# Side-chain changes in a minibinder against a Yqey-like protein

The target is a Yqey-like protein from Actinomycetes.

Target sequence: MRESLRDDLRVALRSRDRVAITALRSALAAIDNAEAIPLDGPVAGSEHVAGAAVGLGSAEAERRLLTEEDLRSILEQEIRERRVAAAEYERHGRDDRAQRLRAEADILSQHLSPPR

Starting binder: GKPLSEMTIEELETAIAEKKAELKTGQDAGLPAPATRIEILKNQIMKHEIQLEITQLKEAANQ

Modelled complex:
């Protein structure tokens, strides 16, 4: 899943598809954020850092391993959030905003299904 | 995470300002902030700005 998102982002960047770029970067950022959350403690890289001498060069040492089920759950949440926000925009006459968010959600939902 | 839909306009504006300041500090310090940290922060700002706009539209409709 993560690699298919990166592949489509590369395609979207070459074609200058701004809706796809926004959707795919946002989904990848959500996955990266979930990996950065400590398993049993405060957020890694807290501003209350004891010193620069700890963990030099080990940027990935504290990352949470995500399963494919975890990635699917994150992506489903990103899709749901966009569809909810789109409905709110429609209720208030912002069909342009709503249509963009629905297009983003549709792009992401293509990644929930196995490749055909 | 915390439901953005439950935040007031003031709370959303404050959170956005704090996140933008954090982003600027990381970029201005000249330290190589991890690219993933920057993208996470940009994404959080975008989500907060979307919710802010929706909340403003709701409040305008109630006036």
């Amino acid at each position: 899943m993560r690699e298919s998102l990166r592949d489509d982002l590369r395609v979207a960047l070459r074609s200058r598809d701004r809706v796809a770029i926004t959707a795919l970067r946002s989904a990848l950022a959500a996955i990266d954020n979930a990996e950065a959350i400590p398993l049993d403690g405060p957020v890694a890289g807290s501003e209350h850092v004891a010193g620069a001498a700890v963990g030099l060069g080990s940027a990935e040492a504290e990352r949470r391993l995500l399963t494919e089920e975890d990635l699917r759950s994150i992506l489903e949440q990103e899709i749901r959030e966009r569809r909810v926000a789109a409905a709110e925009y429609e209720r208030h006459g912002r069909d342009d905003r709503a249509q963009r968010l629905r297009a983003e959600a549709d792009i992401l939902s293509q990644h929930l299904s196995p490749p055909r | 995470g915390k439901p953005l839909s439950e935040m007031t306009i003031e709370e959303l504006e404050t959170a956005i300002a704090e996140k933008k300041a954090e982003l600027k500090t990381g970029q201005d310090a000249g330290l190589p902030a991890p690219a993933t940290r920057i993208e996470i922060l940009k994404n959080q700002i975008m989500k907060h700005e979307i919710q802010l706009e929706i909340t403003q539209l709701k409040e305008a409709a109630n006036q």

All structures and binding effects here are computed estimates that await experimental confirmation.

1. The first trial makes N43S in the binder's second helix, where N43 hydrogen-bonds to target S26, including its backbone, and rests against S26 and A29. The predicted effect on binding is neutral. Serine keeps only a hydrogen bond to S26, suggesting that the other contacts add little. The starting binder remains the current lead.

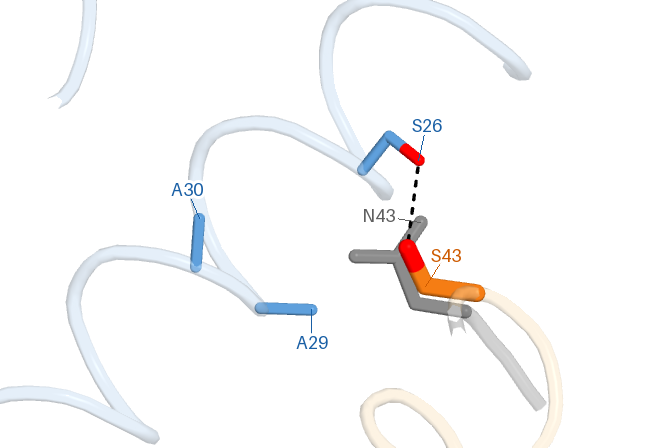
N43S beside target S26, A29 and A30, with the old side chain gray, the new one orange and target residues blue. In every panel, a dashed line is a polar contact in that particular model; some don't hold up in repeat predictions, and the text doesn't count them.

2. T55S alters a second-helix residue with no lasting target contact. With this change, the complex is expected to form about as readily. Serine makes no lasting contact either, so the lost methyl group seems unimportant.

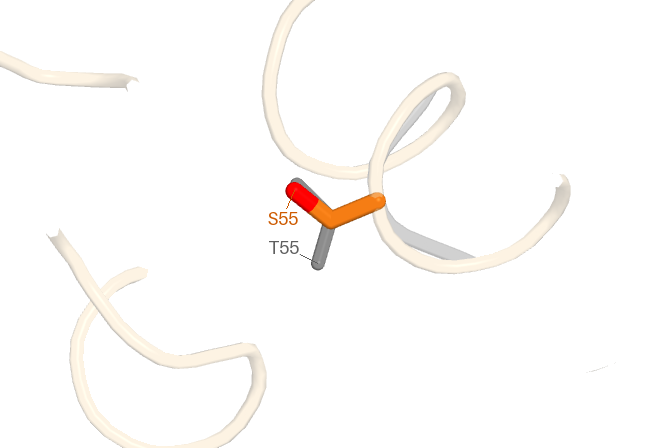
T55S, with no target residue near enough to show.

3. In M46R/E53D/I54A, binder M46 grazes target T22, S26 and R82. Binder E53 hydrogen-bonds to target Y89 and forms salt bridges with R94 and R97, while binder I54 lies against target A85, E88 and Y89. The prediction is a worse binder. No reliable bound arrangement emerges; shortening residues 53 and 54 may break their contacts, but the arginine could also be responsible.

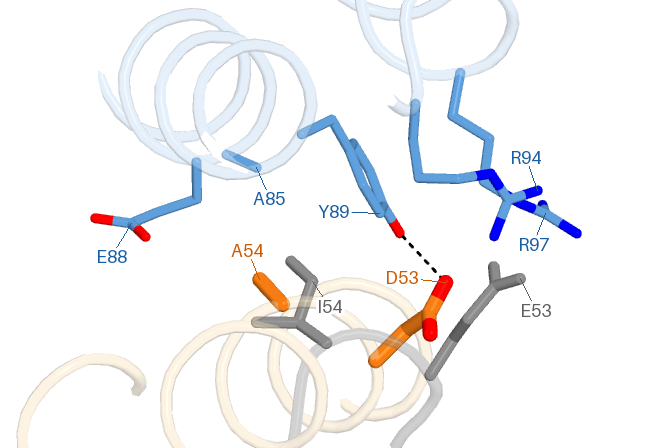
E53D and I54A with target A85, E88, Y89, R94 and R97.

4. S5K replaces a binder loop residue that has no stable target contact. It leaves predicted affinity about the same. The lysine only brushes target V84, probably too lightly to matter.

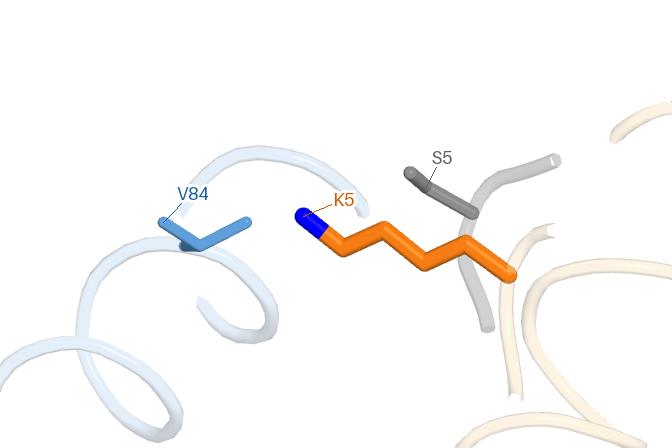
S5K near target V84.

5. I50F/I54Y/L57Q changes three binder residues that touch target Y89, with I54 also meeting target A85 and E88, and L57 target H92. The computed effect is strongly unfavorable. The variant cannot be placed reliably. The rings may crowd this patch, or glutamine may weaken its nonpolar packing.

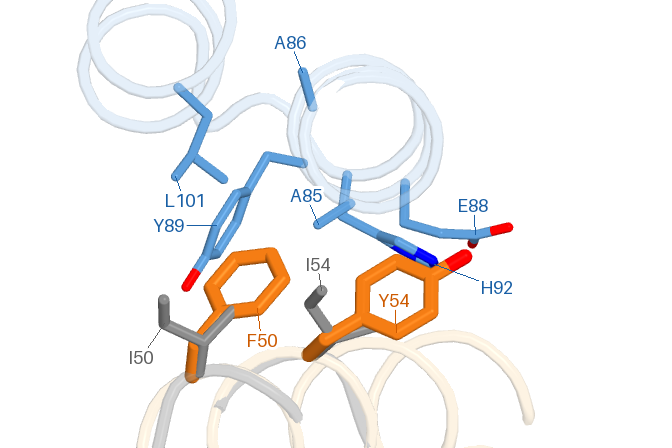
I54Y and I50F, overlaid on the earlier design's pose, with target A85, A86, E88, Y89, H92 and L101.

6. In E22K/K58A, binder E22 has no steady partner, while K58 touches target H92 and forms a salt bridge with E88. The complex is predicted to form about as readily. A58 merely skims target H92, so the bridge appears dispensable, as exposed ion pairs often are.

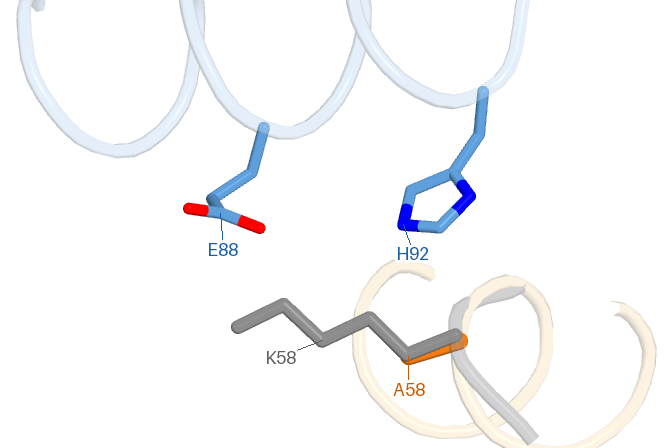
K58A with target E88 and H92.

7. T25I/N43D/K58A changes binder T25, which lacks stable contacts, along with N43 at target S26 and A29, and K58 at target E88 and H92. The result is a better predicted binder and becomes the current lead. D43 keeps a hydrogen bond to S26 and the packing, despite the nearby negative charge of target E78. I25 gains no partner, and A58 loses the E88 bridge. Elsewhere, binder M46 settles against target T22, and binder K47 loses its bridge to target E81. This trial alone cannot apportion credit.

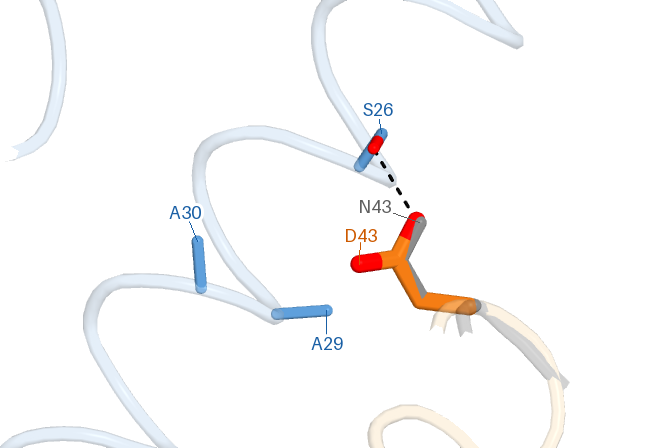
N43D with target S26, A29 and A30.

8. K19L/E22T/D43A alters two first-helix residues without steady contacts and the aspartate bonded to target S26. Predicted affinity falls sharply. No dependable pose remains, plausibly because alanine cannot make that hydrogen bond, though the other changes may contribute.

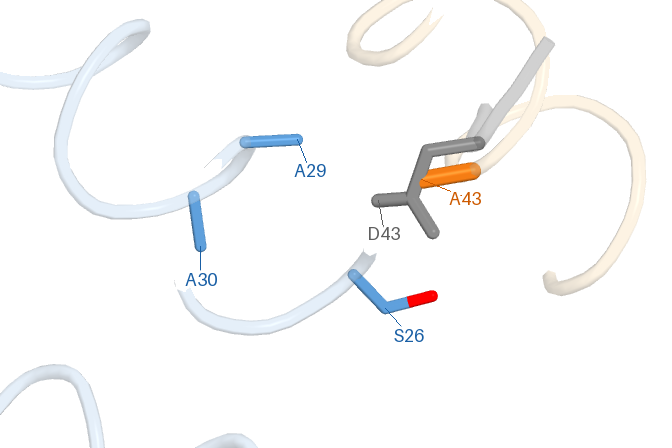
D43A with target S26, A29 and A30.

9. M46N/E53V/L57T replaces the methionine on target T22, the glutamate engaging target Y89, R94 and R97, and the leucine on target Y89 and H92. The modelled effect is very unfavorable. The bound position is uncertain, but valine cannot form salt bridges, and the two smaller polar residues probably pack less well.

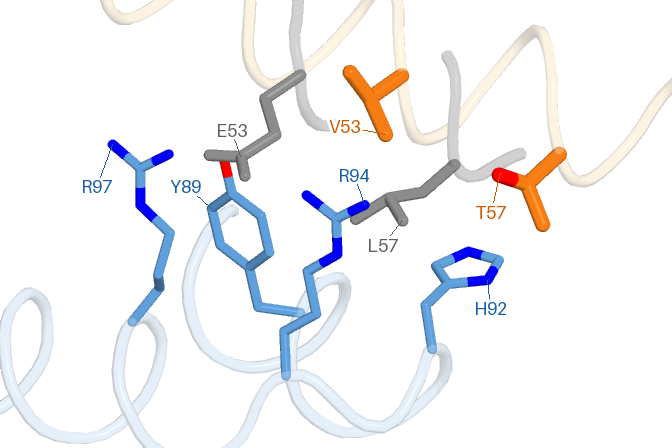
E53V and L57T with target Y89, H92, R94 and R97.

10. D43N reverts only the binder residue that contacts target S26 and A29 near E78. The complex is expected to form less readily. Asparagine regains the S26 backbone bond and binder K47 its bridge to target E81, while binder M46 loses its packing against target T22. Aspartate therefore helps in this background, perhaps by seating the helix differently; extra polar contacts need not mean a better design.

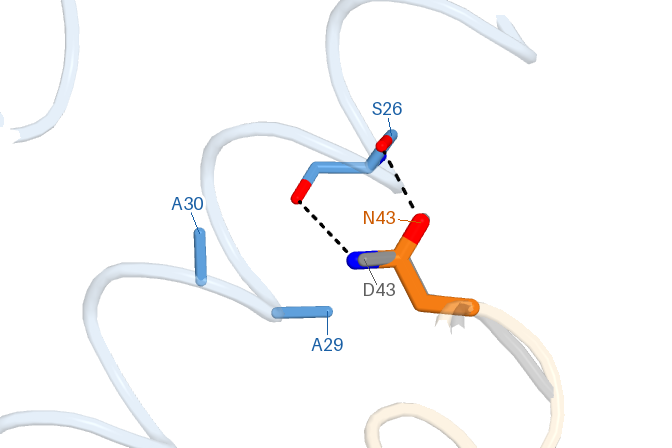
D43N with target S26, A29 and A30.

11. T55S/E59Y changes two second-helix residues, neither in steady contact with the target. The pair is predicted to make a better binder and joins the current lead. Neither new residue gains a partner, so contacts do not explain the result. The earlier neutrality of T55S hints at E59Y, which is not tested alone.

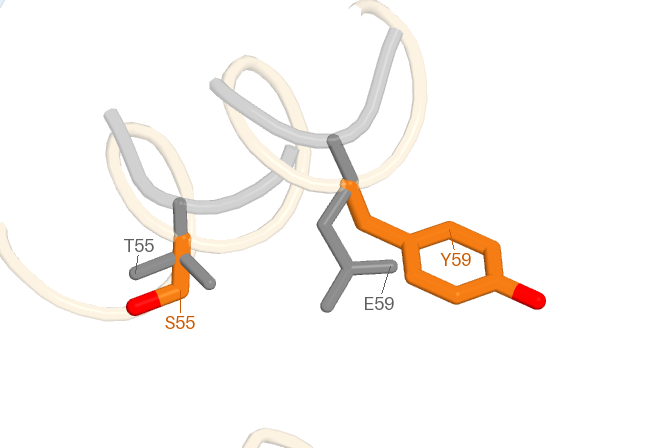
T55S and E59Y, with no target residue near enough to show.

12. In M46E/I54M/A61T, binder M46 now lightly touches target T22, S26 and R82, I54 sits against target A85, E88 and Y89, and A61 grazes target H92. The changes greatly decrease computed affinity. No clear binding mode emerges. Losing isoleucine's branched shape or adding charge at position 46 could be the cause.

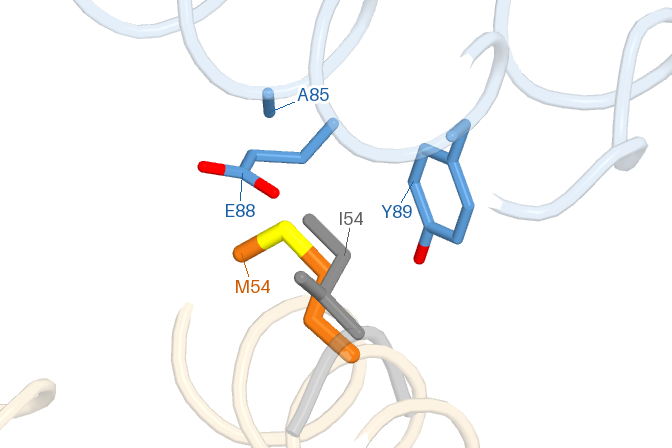
I54M with target A85, E88 and Y89.

13. E22K reverses the charge of a first-helix residue that just brushes target E47. The prediction is neutral. Lysine finds no lasting partner, which may explain why the opposite charge brings no benefit.

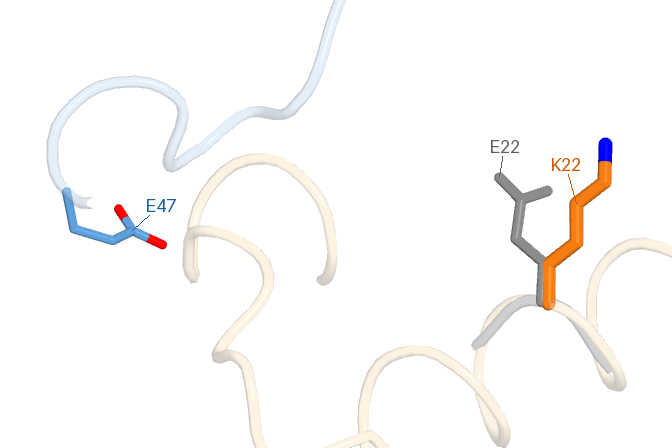
E22K near target E47.

14. P34Y replaces a second-helix proline that has no stable target contact. The complex is predicted to form far more readily, and this variant becomes the current lead. Tyrosine makes no steady contact either, but the binder shifts, bringing its K42 near the like charge of target R25. These contacts do not explain the gain; removing proline's backbone constraint may let the helix sit better.

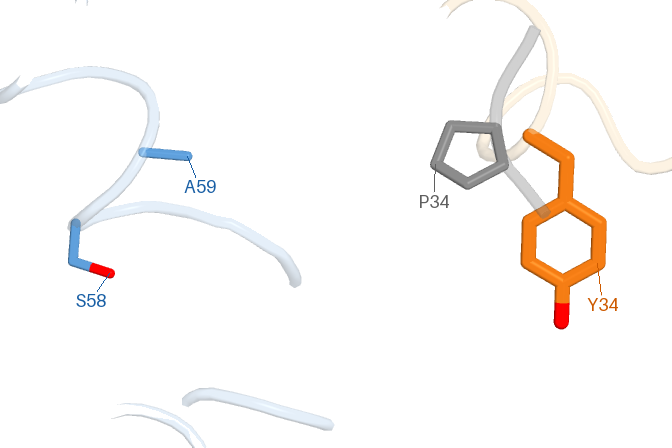
P34Y with target S58 and A59.

15. D43L/L57F changes the binder residues at target S26 and A29 and at target Y89 and H92, respectively. A much worse binder is predicted. Its placement is unresolved, but leucine cannot supply the side-chain hydrogen bond to S26, and phenylalanine may be too bulky.

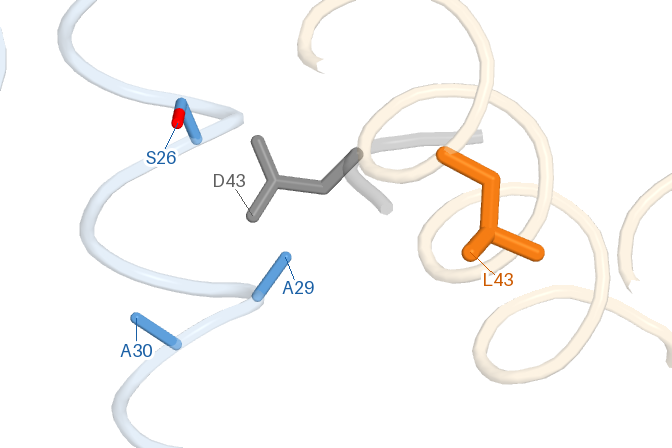
D43L, overlaid on the earlier design's pose, with target S26, A29 and A30.

16. I50Y/L57Y replaces two aliphatic residues on target Y89, the second also touching H92. Modelled affinity drops steeply. Yet binder Y50 adds a backbone hydrogen bond with target Y89 and reaches L101, while binder Y57 hydrogen-bonds to target R94. Binder K42 leaves target R25, but binder K47 approaches the positive target R82. That repulsion, or strain from fitting the rings, may outweigh the added contacts.

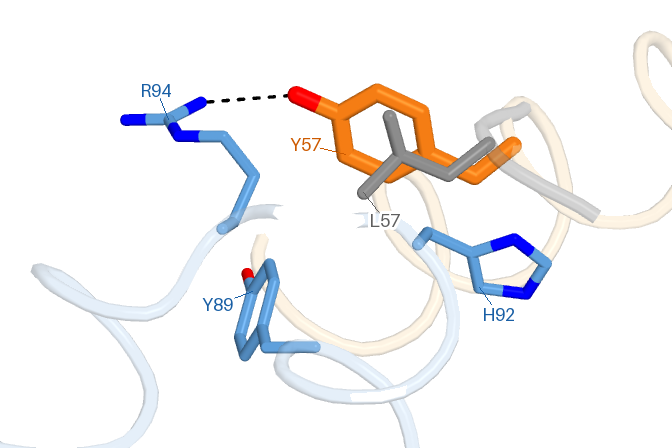
L57Y with target Y89, H92 and R94.

17. D43H/I54F exchanges the aspartate at target S26 and A29 and the isoleucine at target A85, E88 and Y89. The computed verdict is strongly unfavorable. No trustworthy pose results, possibly because one or both sites lack room for a ring.

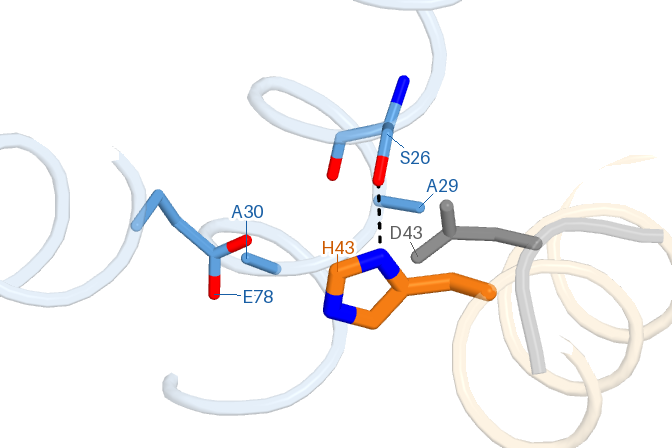
D43H with target S26, A29, A30 and E78.

18. In I40H/M46A/I50M, binder I40 lies against target D32 and N33, M46 against target T22, and I50 against target Y89. The complex is expected to form far less readily. H40 retains only N33 and A46 loses contact, although M50 adds target A85 and L101. The binder shifts, its K47 bridging to target E81 but nearing R82. Lost packing at positions 40 and 46 may outweigh the gains.

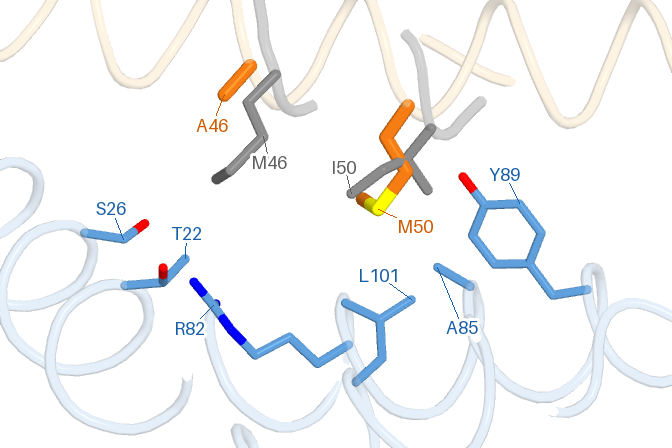
I50M and M46A with target T22, S26, R82, A85, Y89 and L101.

The best design comes from trial 14. It carries T25I/P34Y/N43D/T55S/K58A/E59Y and is predicted to bind far better than the starting binder.

Final sequence: GKPLSEMTIEELETAIAEKKAELKIGQDAGLPAYATRIEILKDQIMKHEIQLEISQLAYAANQ

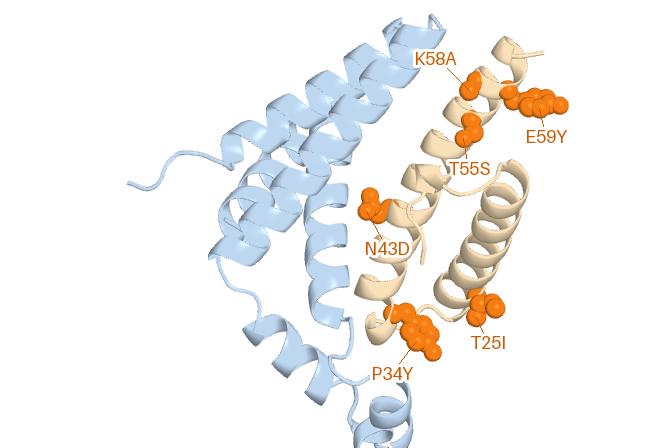
The final complex, with the target pale blue, the binder pale orange and side chains that differ from the start as orange spheres.

The predictions favor an interface carried by the binder's second helix. Aliphatic I50, I54 and L57 gather around target Y89, while binder E53 bonds to that tyrosine and pairs with target R94 and R97. Binder position 43 suits a small hydrogen-bonding partner for target S26, with aspartate the best of those tried. Binder T36 and I40 cover the patch at target D32 and N33, and binder M46 meets target T22. Binder E39 and K47 complement the charges of target R25 and E78, respectively.

The predictions also favor binder Y34 and the S55/Y59 pair, despite their lack of steady contacts, and appear not to need a salt bridge from position 58. They disfavor combinations that put aromatic rings at 50, 54 or 57, shorten E53 or remove its charge, replace M46, or put alanine, leucine or histidine at 43. Each of those changes is tested only alongside others, so its individual cost remains an inference.